Biochemist: The target is a bacterial HTH arsR-type domain-containing protein.

Target sequence: MAVRQMAPDGRDHDLTPPVPSQNGKCARLDAEELMLRAQDASNLMKALAHEGRLMILCHLSSGEKSVTELENLLESRQAAVSQQLARLRLEGLVSSRREGKAIYYTLSDPRARRLIEVVYEMFCSTD

Starting minibinder: PRRLSEDNQYYLRLALRGALANGYATDAARELLRAVDEGDVETVRPAFIRFMRALDEEDEAEQ

This is the structural model for those sequences.
């Protein structure tokens, strides 16, 4: 099967699909880079496909919180808040610091913050 | 009805193309892509929940 090579465009019309930003450098879209971005986003969704982890990230988007604060905010159950935080830390999505006997967690990956913006728009914004 | 912002629509389409390329929850991913094309939050929200649940179930099956 012949593959049609993408022409540099003359601008007559954008036959090329748009790159993620409008106005970006779409004339030089690197297909490998786009696939890596798609893989990153899909893998992040897979890592967060758990209601408890997603809610923890939502609460952390407003600032760092201790395990006790997160247990109070999730009130309904959280036997596993510490386990979910350990999983998120292992996946690089949160980081922790110790202050005295308490451990505080914060979002450490801007990709998690980006996904949380989508979740907030769907579930927490009530316009 | 409220619409999902264009930036968030773009992000979801990117993630769903990745999911389709990797075979993650592909039926639910296609449903969510159709919902995102409509852009209405009330249509996207349930499709997103179903997609996330399908991902969670596939993850557990891979244990």
């Amino acid at each position: 099967m012949a593959v049609r090579q993408m022409a540099p465009d003359g601008r007559d019309h954008d036959l090329t699909p748009p790159v993620p930003s409008q106005n970006g450098k779409c004339a030089r879209l690197d297909a490998e880079e786009l696939m890596l971005r798609a893989q990153d986003a899909s893998n992040l969704m897979k890592a967060l496909a758990h209601e408890g982890r997603l809610m923890i990230l939502c609460h952390l988007s407003s600032g760092e919180k201790s395990v006790t604060e997160l247990e109070n905010l999730l009130e309904s159950r959280q036997a596993a808040v510490s386990q979910q935080l350990a999983r998120l830390r292992l996946e690089g999505l949160v980081s922790s610091r110790r202050e005295g006997k308490a451990i505080y967690y914060t979002l450490s990956d801007p990709r998690a913050r980006r996904l949380i913006e989508v979740v907030y728009e769907m579930f927490c914004s009530t316009d | 009805p409220r619409r999902l912002s264009e930036d968030n629509q773009y992000y979801l389409r990117l993630a769903l193309r990745g999911a389709l390329a990797n075979g993650y929850a592909t039926d639910a991913a296609r449903e969510l892509l159709r919902a995102v094309d409509e852009g209405d939050v009330e249509t996207v929200r349930p499709a997103f929940i179903r997609f996330m649940r399908a991902l969670d179930e596939e993850d557990e099956a891979e244990q």

Structural biologist: All structures and binding effects here come from computation, not experiment.

Biochemist: How does the binder fare with p.Asn8Thr/p.Tyr11Val/p.Ala15Tyr?

Structural biologist: It underperforms the starting design in silico. Thr8 keeps a hydrogen bond to target Glu121 but loses the one to Arg114, and Val11 cannot reach target Ala41 and Leu115 as the ring does. The new Tyr15 contacts both, apparently without compensating. The start remains the incumbent.

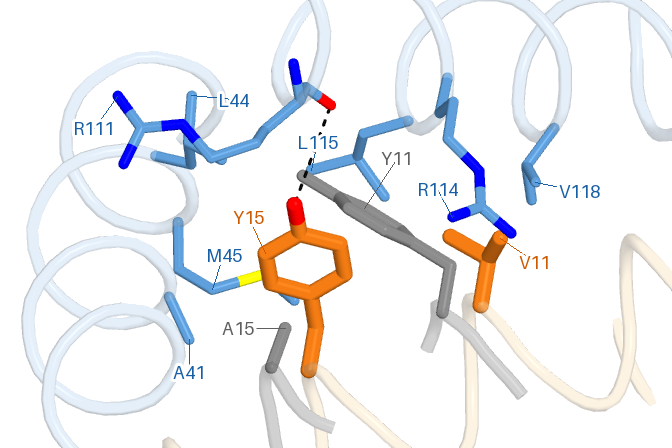
Binder p.Ala15Tyr/p.Tyr11Val, with old side chains in gray, new ones in orange, and target residues including Ala41, Leu115 and Val118 in blue. Each close-up shows one of several predicted models, with close polar atoms joined by dashes; the text follows the consensus of the predictions, so the two can differ.

Biochemist: What about p.Asp7Arg/p.Tyr10Asp?

Structural biologist: This mutant outperforms the start and becomes the incumbent. Arg7 keeps the backbone hydrogen bond to target Arg114, lies against that residue despite their like charges, and adds a salt bridge to target Glu117. Position 10 gives up only a faint contact with target Leu34. The bridge is a plausible cause, though the mutations come together.

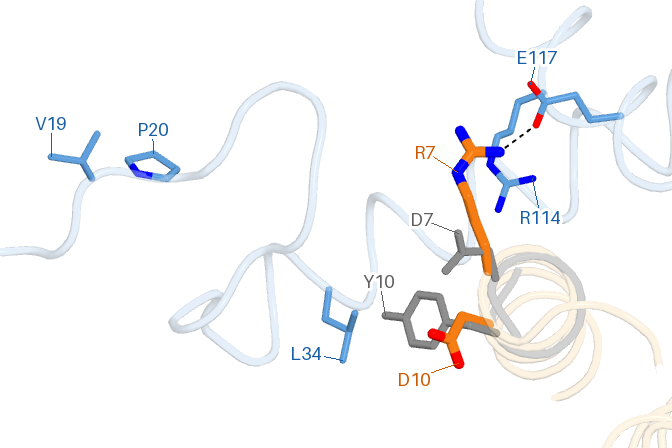
Binder p.Asp7Arg/p.Tyr10Asp with target Leu34, Arg114 and Glu117.

Biochemist: And p.Arg2Met/p.Asn8Phe on that background?

Structural biologist: It underperforms badly, with no reliable placement on the target. In the incumbent, Arg2 hydrogen-bonds to the backbone of target Glu121, and Asn8 to target Arg114 and Glu121. Hydrophobic replacements presumably cannot sustain that network.

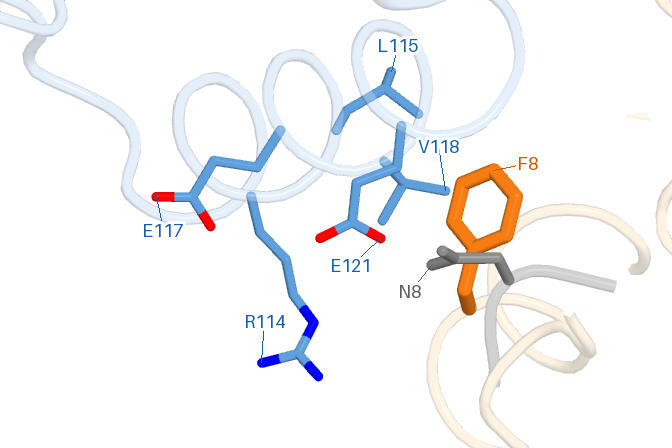
Binder p.Asn8Phe with target Arg114, Val118 and Glu121.

Biochemist: What does p.Leu14Ala/p.Val41Asn do?

Structural biologist: It underperforms the incumbent. Leu14 rests against target Arg37, Ala38 and Ala41, whereas alanine holds no lasting contact. Binder position 41 trades nonpolar contact with target Met122 for a hydrogen bond to the Glu121 backbone. Lost hydrophobic packing at either site could explain the decline.

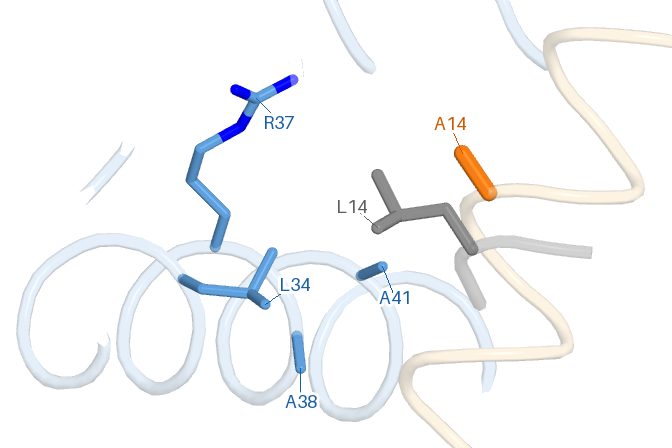
Binder p.Leu14Ala beside target Arg37, Ala38 and Ala41.

Biochemist: How about p.Leu4Arg/p.Ala19Gln?

Structural biologist: That pair underperforms by a wide margin, and its bound arrangement is uncertain. Leu4 normally lies against target Glu121, while Ala19 grazes target Ser42. Arginine near a glutamate might look attractive, but without a dependable structure I cannot say what goes amiss.

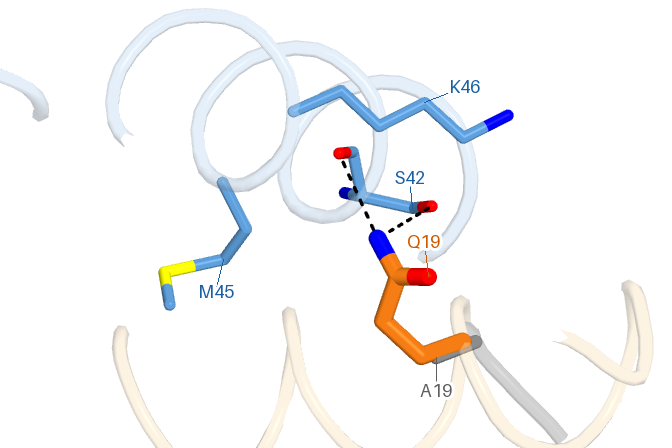
Binder p.Ala19Gln near target Ser42, Met45 and Lys46.

Biochemist: What happens with p.Arg7Glu/p.Tyr11Leu?

Structural biologist: The mutant greatly underperforms. Glu7 loses the bridge to target Glu117 and hardly meets Arg114. Leu11 retains target Arg114 and Leu115 but gives up Ala41, Met45 and Val118, suggesting that it takes a ring to span this patch. Binder Ser5 and Tyr24 also lose hydrogen bonds.

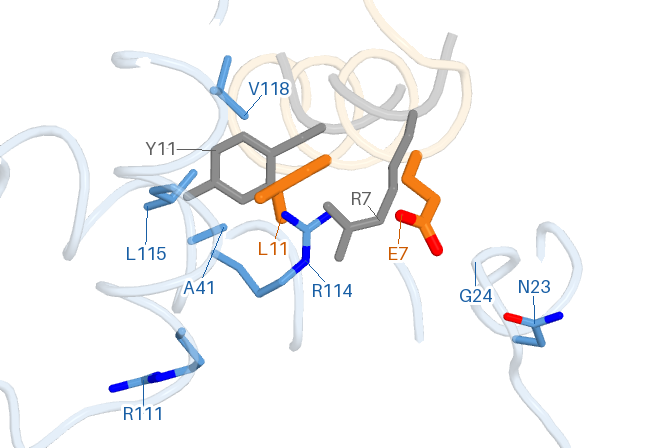
Binder p.Tyr11Leu/p.Arg7Glu with target Ala41, Arg114, Leu115 and Val118.

Biochemist: And p.Arg7Glu/p.Tyr24Asp/p.Ile49Val?

Structural biologist: It roughly ties with the incumbent, which stays. Glu7 again lacks the bridge but here keeps its backbone bond to target Arg114. Asp24 exchanges contacts with target Ser42 and Asn43 for a salt bridge to Lys46, while binder Glu62 loses its own bridge to that lysine. Val49 still meets target Phe123. Glutamate at position 7 is therefore tolerable in some company.

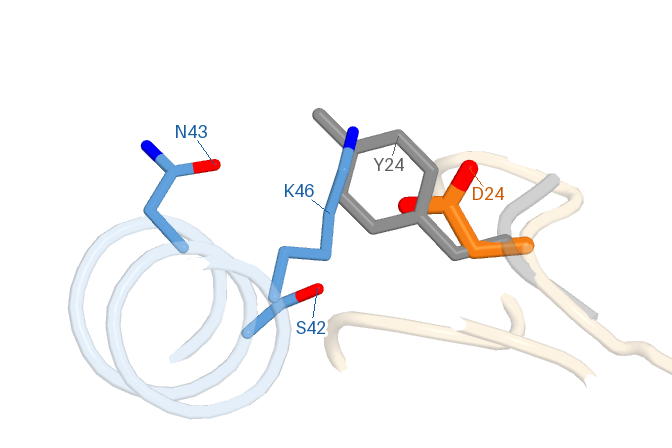
Binder p.Tyr24Asp beside target Ser42, Asn43 and Lys46.

Biochemist: Where does p.Arg2Leu/p.Asn8Ile land?

Structural biologist: It underperforms severely in silico. Leu2 loses the bond to the target's Glu121 backbone. Ile8 fits against target Glu117, Val118 and Glu121 but cannot make asparagine's hydrogen bonds, and binder Arg7 loses its backbone bond to target Arg114. Nonpolar contact seems a poor substitute here.

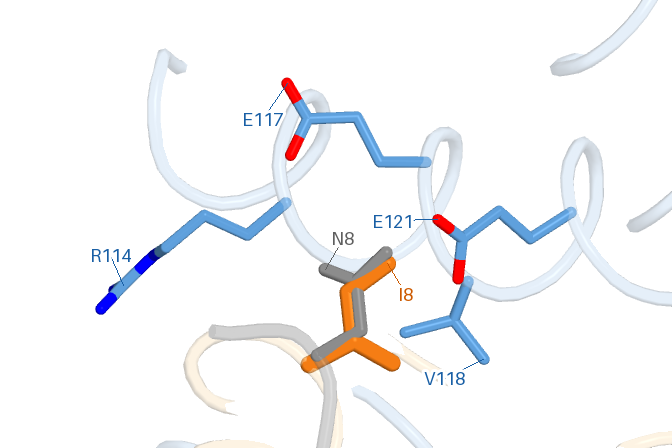
Binder p.Asn8Ile among target Arg114, Glu117, Val118 and Glu121.

Biochemist: What of p.Arg2Glu/p.Leu14Asp/p.Asp56Trp?

Structural biologist: This one underperforms. Glu2 lets go of target Glu121 and Asp127, perhaps through charge repulsion. Asp14 only brushes target Ala38, forming no bridge with nearby Arg37. Trp56 keeps target Ala49 and adds His50, but the combination still falls short.

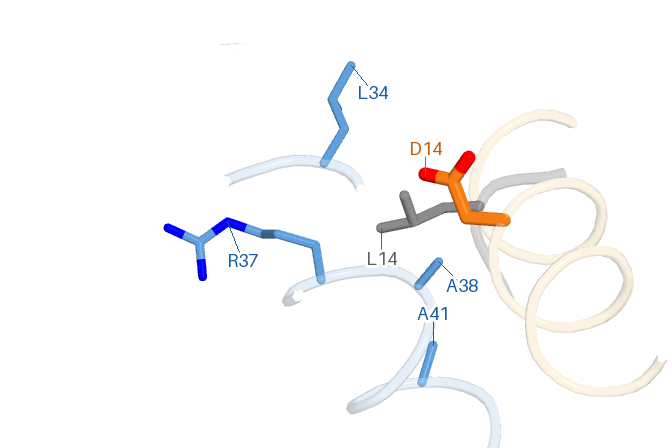
Binder p.Leu14Asp with target Arg37, Ala38 and Ala41.

Biochemist: How does p.Tyr11Phe/p.Tyr24Trp compare?

Structural biologist: It outperforms the incumbent, and both mutations carry forward. Phe11 keeps a ring against target Ala41, Arg114, Leu115 and Val118, and meets Leu44 in place of Met45. Shedding the hydroxyl may suit that largely nonpolar patch. Trp24 spreads over target Ser42, Asn43 and Lys46, though without tyrosine's hydrogen bond. Binder Asn22 also gains a bond to target Gln39. Neither mutation can be credited alone.

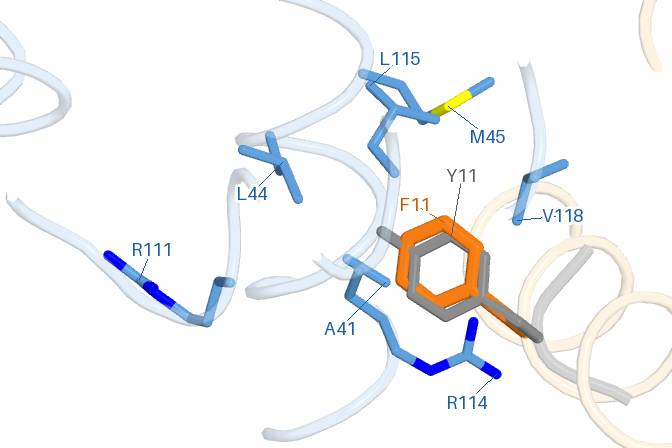
Binder p.Tyr11Phe among target Ala41, Leu44, Leu115 and Val118.

Biochemist: And p.Leu4Ala/p.Arg7Lys?

Structural biologist: It underperforms heavily, yielding no trustworthy complex. Alanine shortens the side chain that meets target Glu121, and lysine keeps the charge but lacks the flat guanidinium group of the arginine beside target Arg114 and Glu117. Either loss might matter.

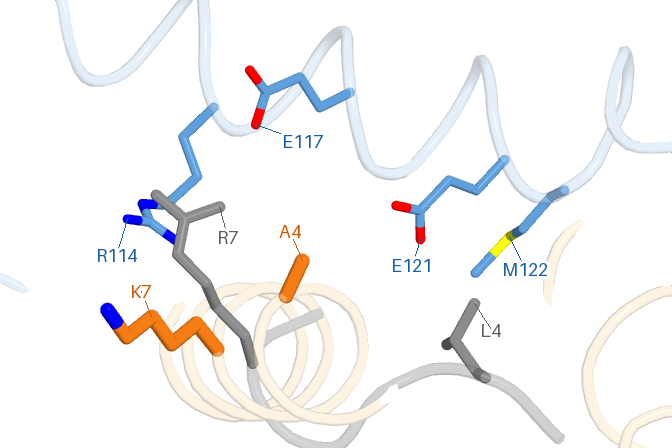
Binder p.Arg7Lys/p.Leu4Ala with target Arg114, Glu117 and Glu121.

Biochemist: What comes of p.Ala15His/p.Val41Tyr/p.Phe48Ile?

Structural biologist: The trio underperforms by a long way. His15 adds contacts with target Leu44 and Met45, and Tyr41 with target Glu121. However, Phe48 covers target Met45, Val119, Met122 and Phe123, and isoleucine keeps only Phe123. Binder Arg2, Leu4 and Ser5 also lose contacts with target Glu121, so the redistributed bulk may unseat that loop.

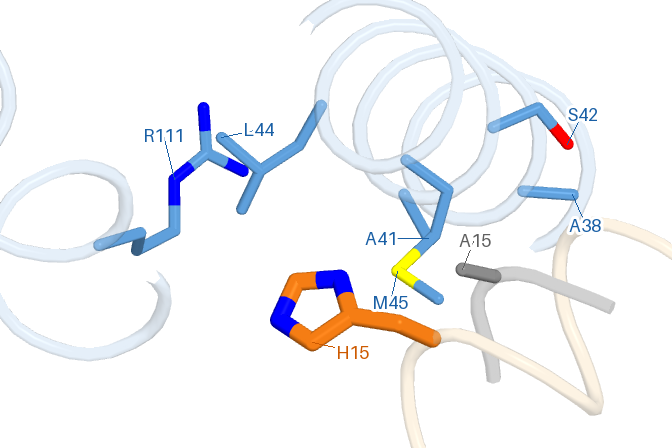
Binder p.Ala15His near target Ala41, Leu44 and Met45.

Biochemist: What about p.Ala15Gly/p.Asn22Gln/p.Ala54Gln?

Structural biologist: It outperforms in silico and becomes the incumbent. Ala15 sits against target Ala41, whereas glycine only skims that area. Gln22 loses the hydrogen bond to target Gln39, and position 54 has no persistent target contact either way. Glycine might let the helices settle together, but the contacts do not explain the gain.

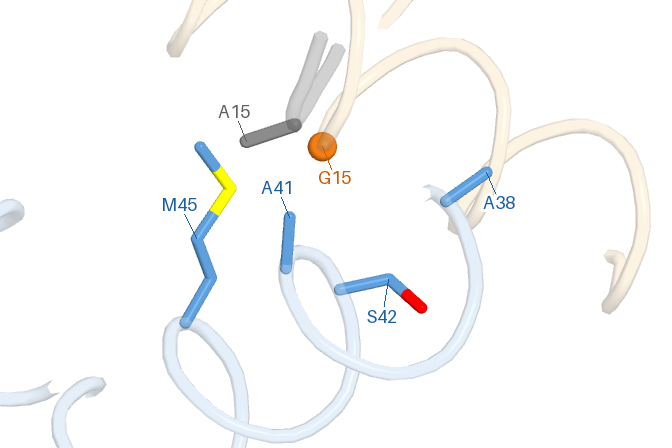
Binder p.Ala15Gly facing target Ala38, Ala41, Ser42 and Met45.

Biochemist: How does p.Ala21Glu/p.Val41Ile/p.Val44Ile do?

Structural biologist: It performs about level with the incumbent and is not retained. Ile41 preserves the contact with target Met122, Ile44 firms up a marginal one with the same residue, and Glu21 just reaches target Met35. The extra bulk brings no evident benefit.

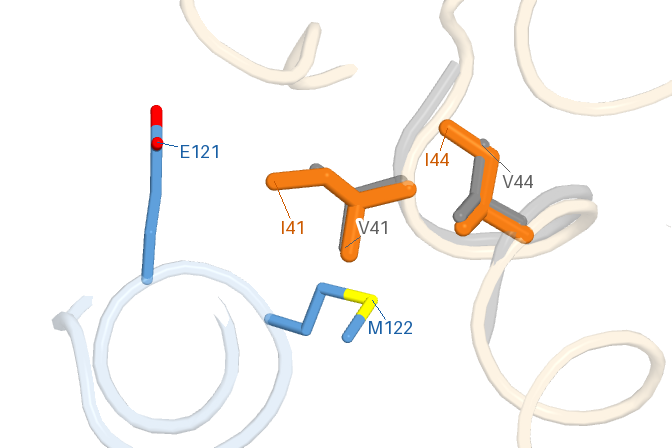
Binder p.Val41Ile/p.Val44Ile beside target Glu121 and Met122.

Biochemist: And p.Arg7Asp/p.Leu16Ala/p.Asp56His?

Structural biologist: That mutant underperforms. Asp7 forfeits the bridge to target Glu117, and Ala16 loses a light touch on target Met45. His56 bonds to the backbone of target Ala49 but leaves His50, while binder Asp59 loses bridges to target Arg53 and Arg87. Poorer charge pairing may contribute.

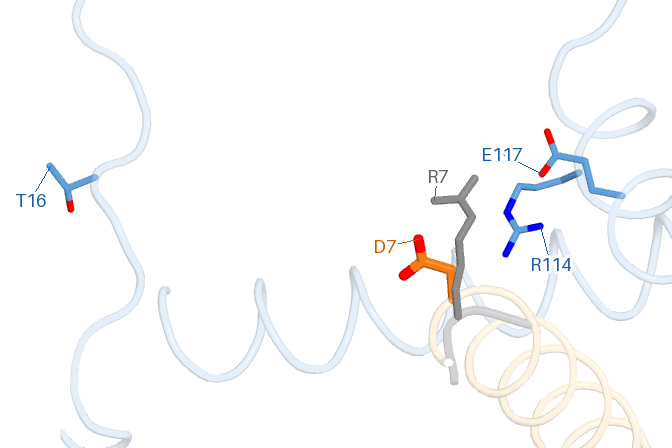
Binder p.Arg7Asp with target Arg114 and Glu117.

Biochemist: What is the result for p.Arg2Leu/p.Gln22Leu?

Structural biologist: It underperforms the incumbent. Leu2 gives up both the bond to the target's Glu121 backbone and the contact with Ser125. Binder position 22 is peripheral before and after, so I suspect the missing arginine, although that change is not isolated.

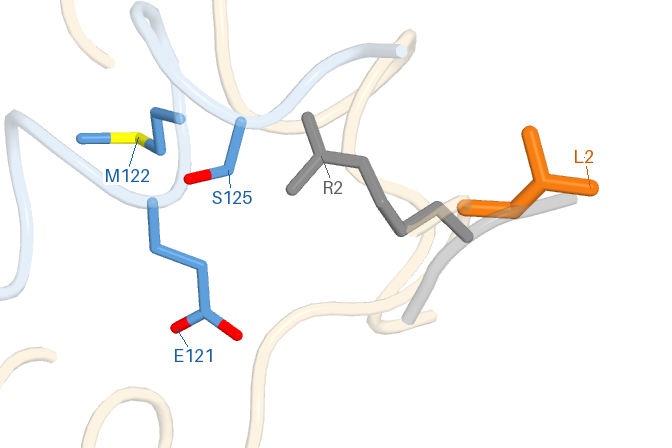
Binder p.Arg2Leu near target Glu121 and Ser125.

Biochemist: How about p.Leu4Met/p.Leu16Ala/p.Asp56His?

Structural biologist: This also underperforms. Met4 adds target Met122 and His56 bonds to the target's Ala49 backbone, but binder Leu55 loses target Lys46, and Ala16 again misses target Met45. With Arg7 intact this time, suspicion falls on the recurring p.Leu16Ala/p.Asp56His pair. Leu16 may help support the binder's own fold.

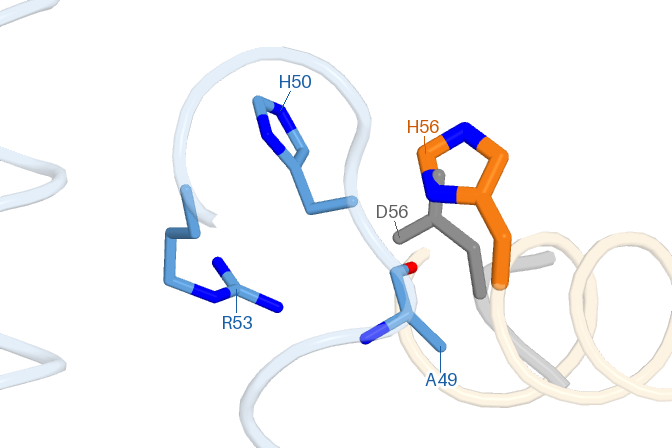
Binder p.Asp56His beside target Ala49, His50 and Arg53.

Biochemist: What does p.Gly18Ser/p.Val44Lys give?

Structural biologist: It underperforms drastically, and no convincing binding mode emerges. Gly18 lies close to target Ala38 and Ser42, where serine could crowd the interface. Lys44 puts a charge where valine borders the target's nonpolar Met122. Both explanations are tentative.

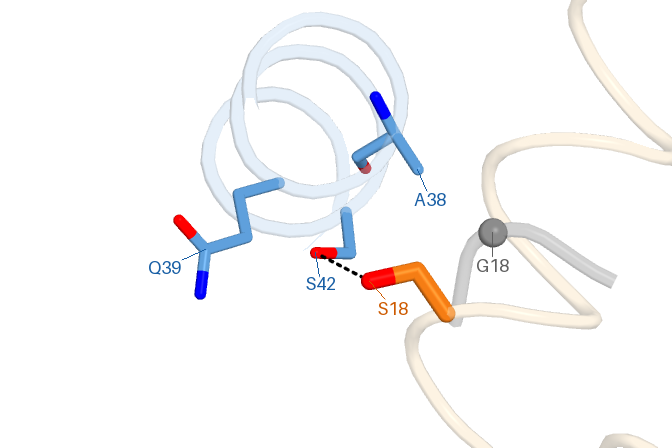
Binder p.Gly18Ser facing target Ala38, Gln39 and Ser42.

Biochemist: And p.Arg7Ala/p.Gly18Phe?

Structural biologist: It strongly underperforms in silico. Ala7 keeps only the backbone bond to target Arg114. Phe18 reaches target Met35, Ala38, Gln39 and Ser42, yet binder Leu14, Trp24 and Asp59 lose contacts with target Ala41, Asn43 and Arg53, respectively. The ring may act as a wedge.

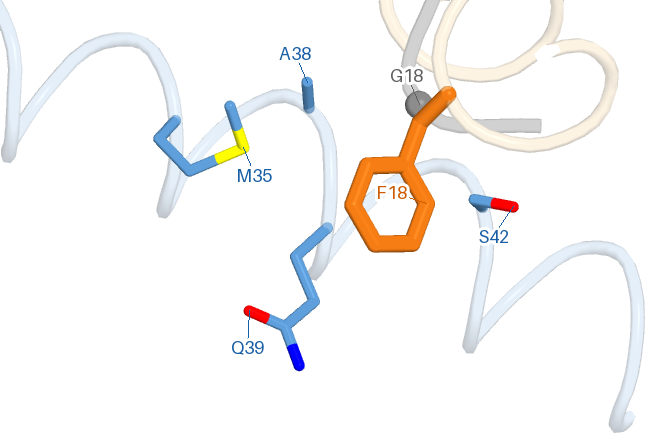
Binder p.Gly18Phe with target Met35, Ala38, Gln39 and Ser42.

Biochemist: Which design comes out best overall?

Structural biologist: The one carrying p.Asp7Arg/p.Tyr10Asp/p.Tyr11Phe/p.Ala15Gly/p.Asn22Gln/p.Tyr24Trp/p.Ala54Gln. It far outperforms the start in silico, and its interface is predicted with confidence.

Final sequence: PRRLSERNQDFLRLGLRGALAQGWATDAARELLRAVDEGDVETVRPAFIRFMRQLDEEDEAEQ

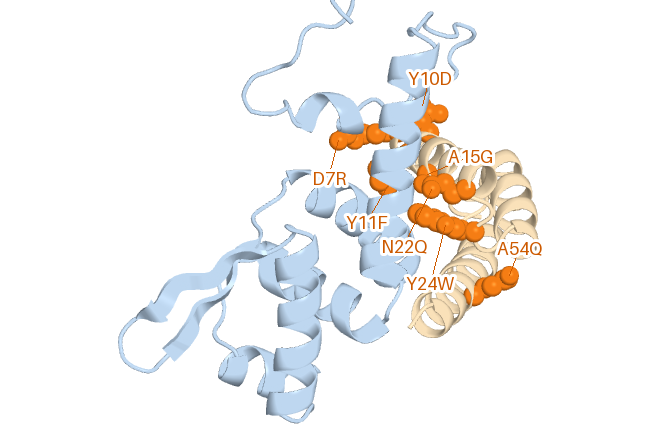
The final complex, with the target pale blue, the binder pale orange and side chains that differ from the start as orange spheres.

Biochemist: So what does this target want from a binder?

Structural biologist: The predictions favor a hydrophobic center with polar edges. On the binder's first helix, that means an aromatic ring at position 11 against target Ala41, Met45, Leu115 and Val118, supported by leucines at 12 and 14. On the third helix, binder Val41, Phe48 and Ile49 cover the patch around target Met122 and Phe123, while binder Phe51, Met52 and Leu55 surround target Met45.

At one edge, they favor hydrogen bonds from binder Arg2, Ser5 and Asn8 to target Glu121, with binder Leu4 alongside and Arg7 paired with target Glu117, though that bridge is not indispensable. At the other, binder Trp24, Asp59 and Glu62 meet target Lys46, and Asp59 also pairs with target Arg53 and Arg87.

They disfavor mutants with hydrophobic residues at binder positions 2 or 8, aliphatic replacements for the rings at 11 or 48, shortened leucines at 4, 14 or 16, or larger side chains at 15 and 18, where the best design has glycine. Because every mutant combines mutations, each of these single-position preferences remains an inference.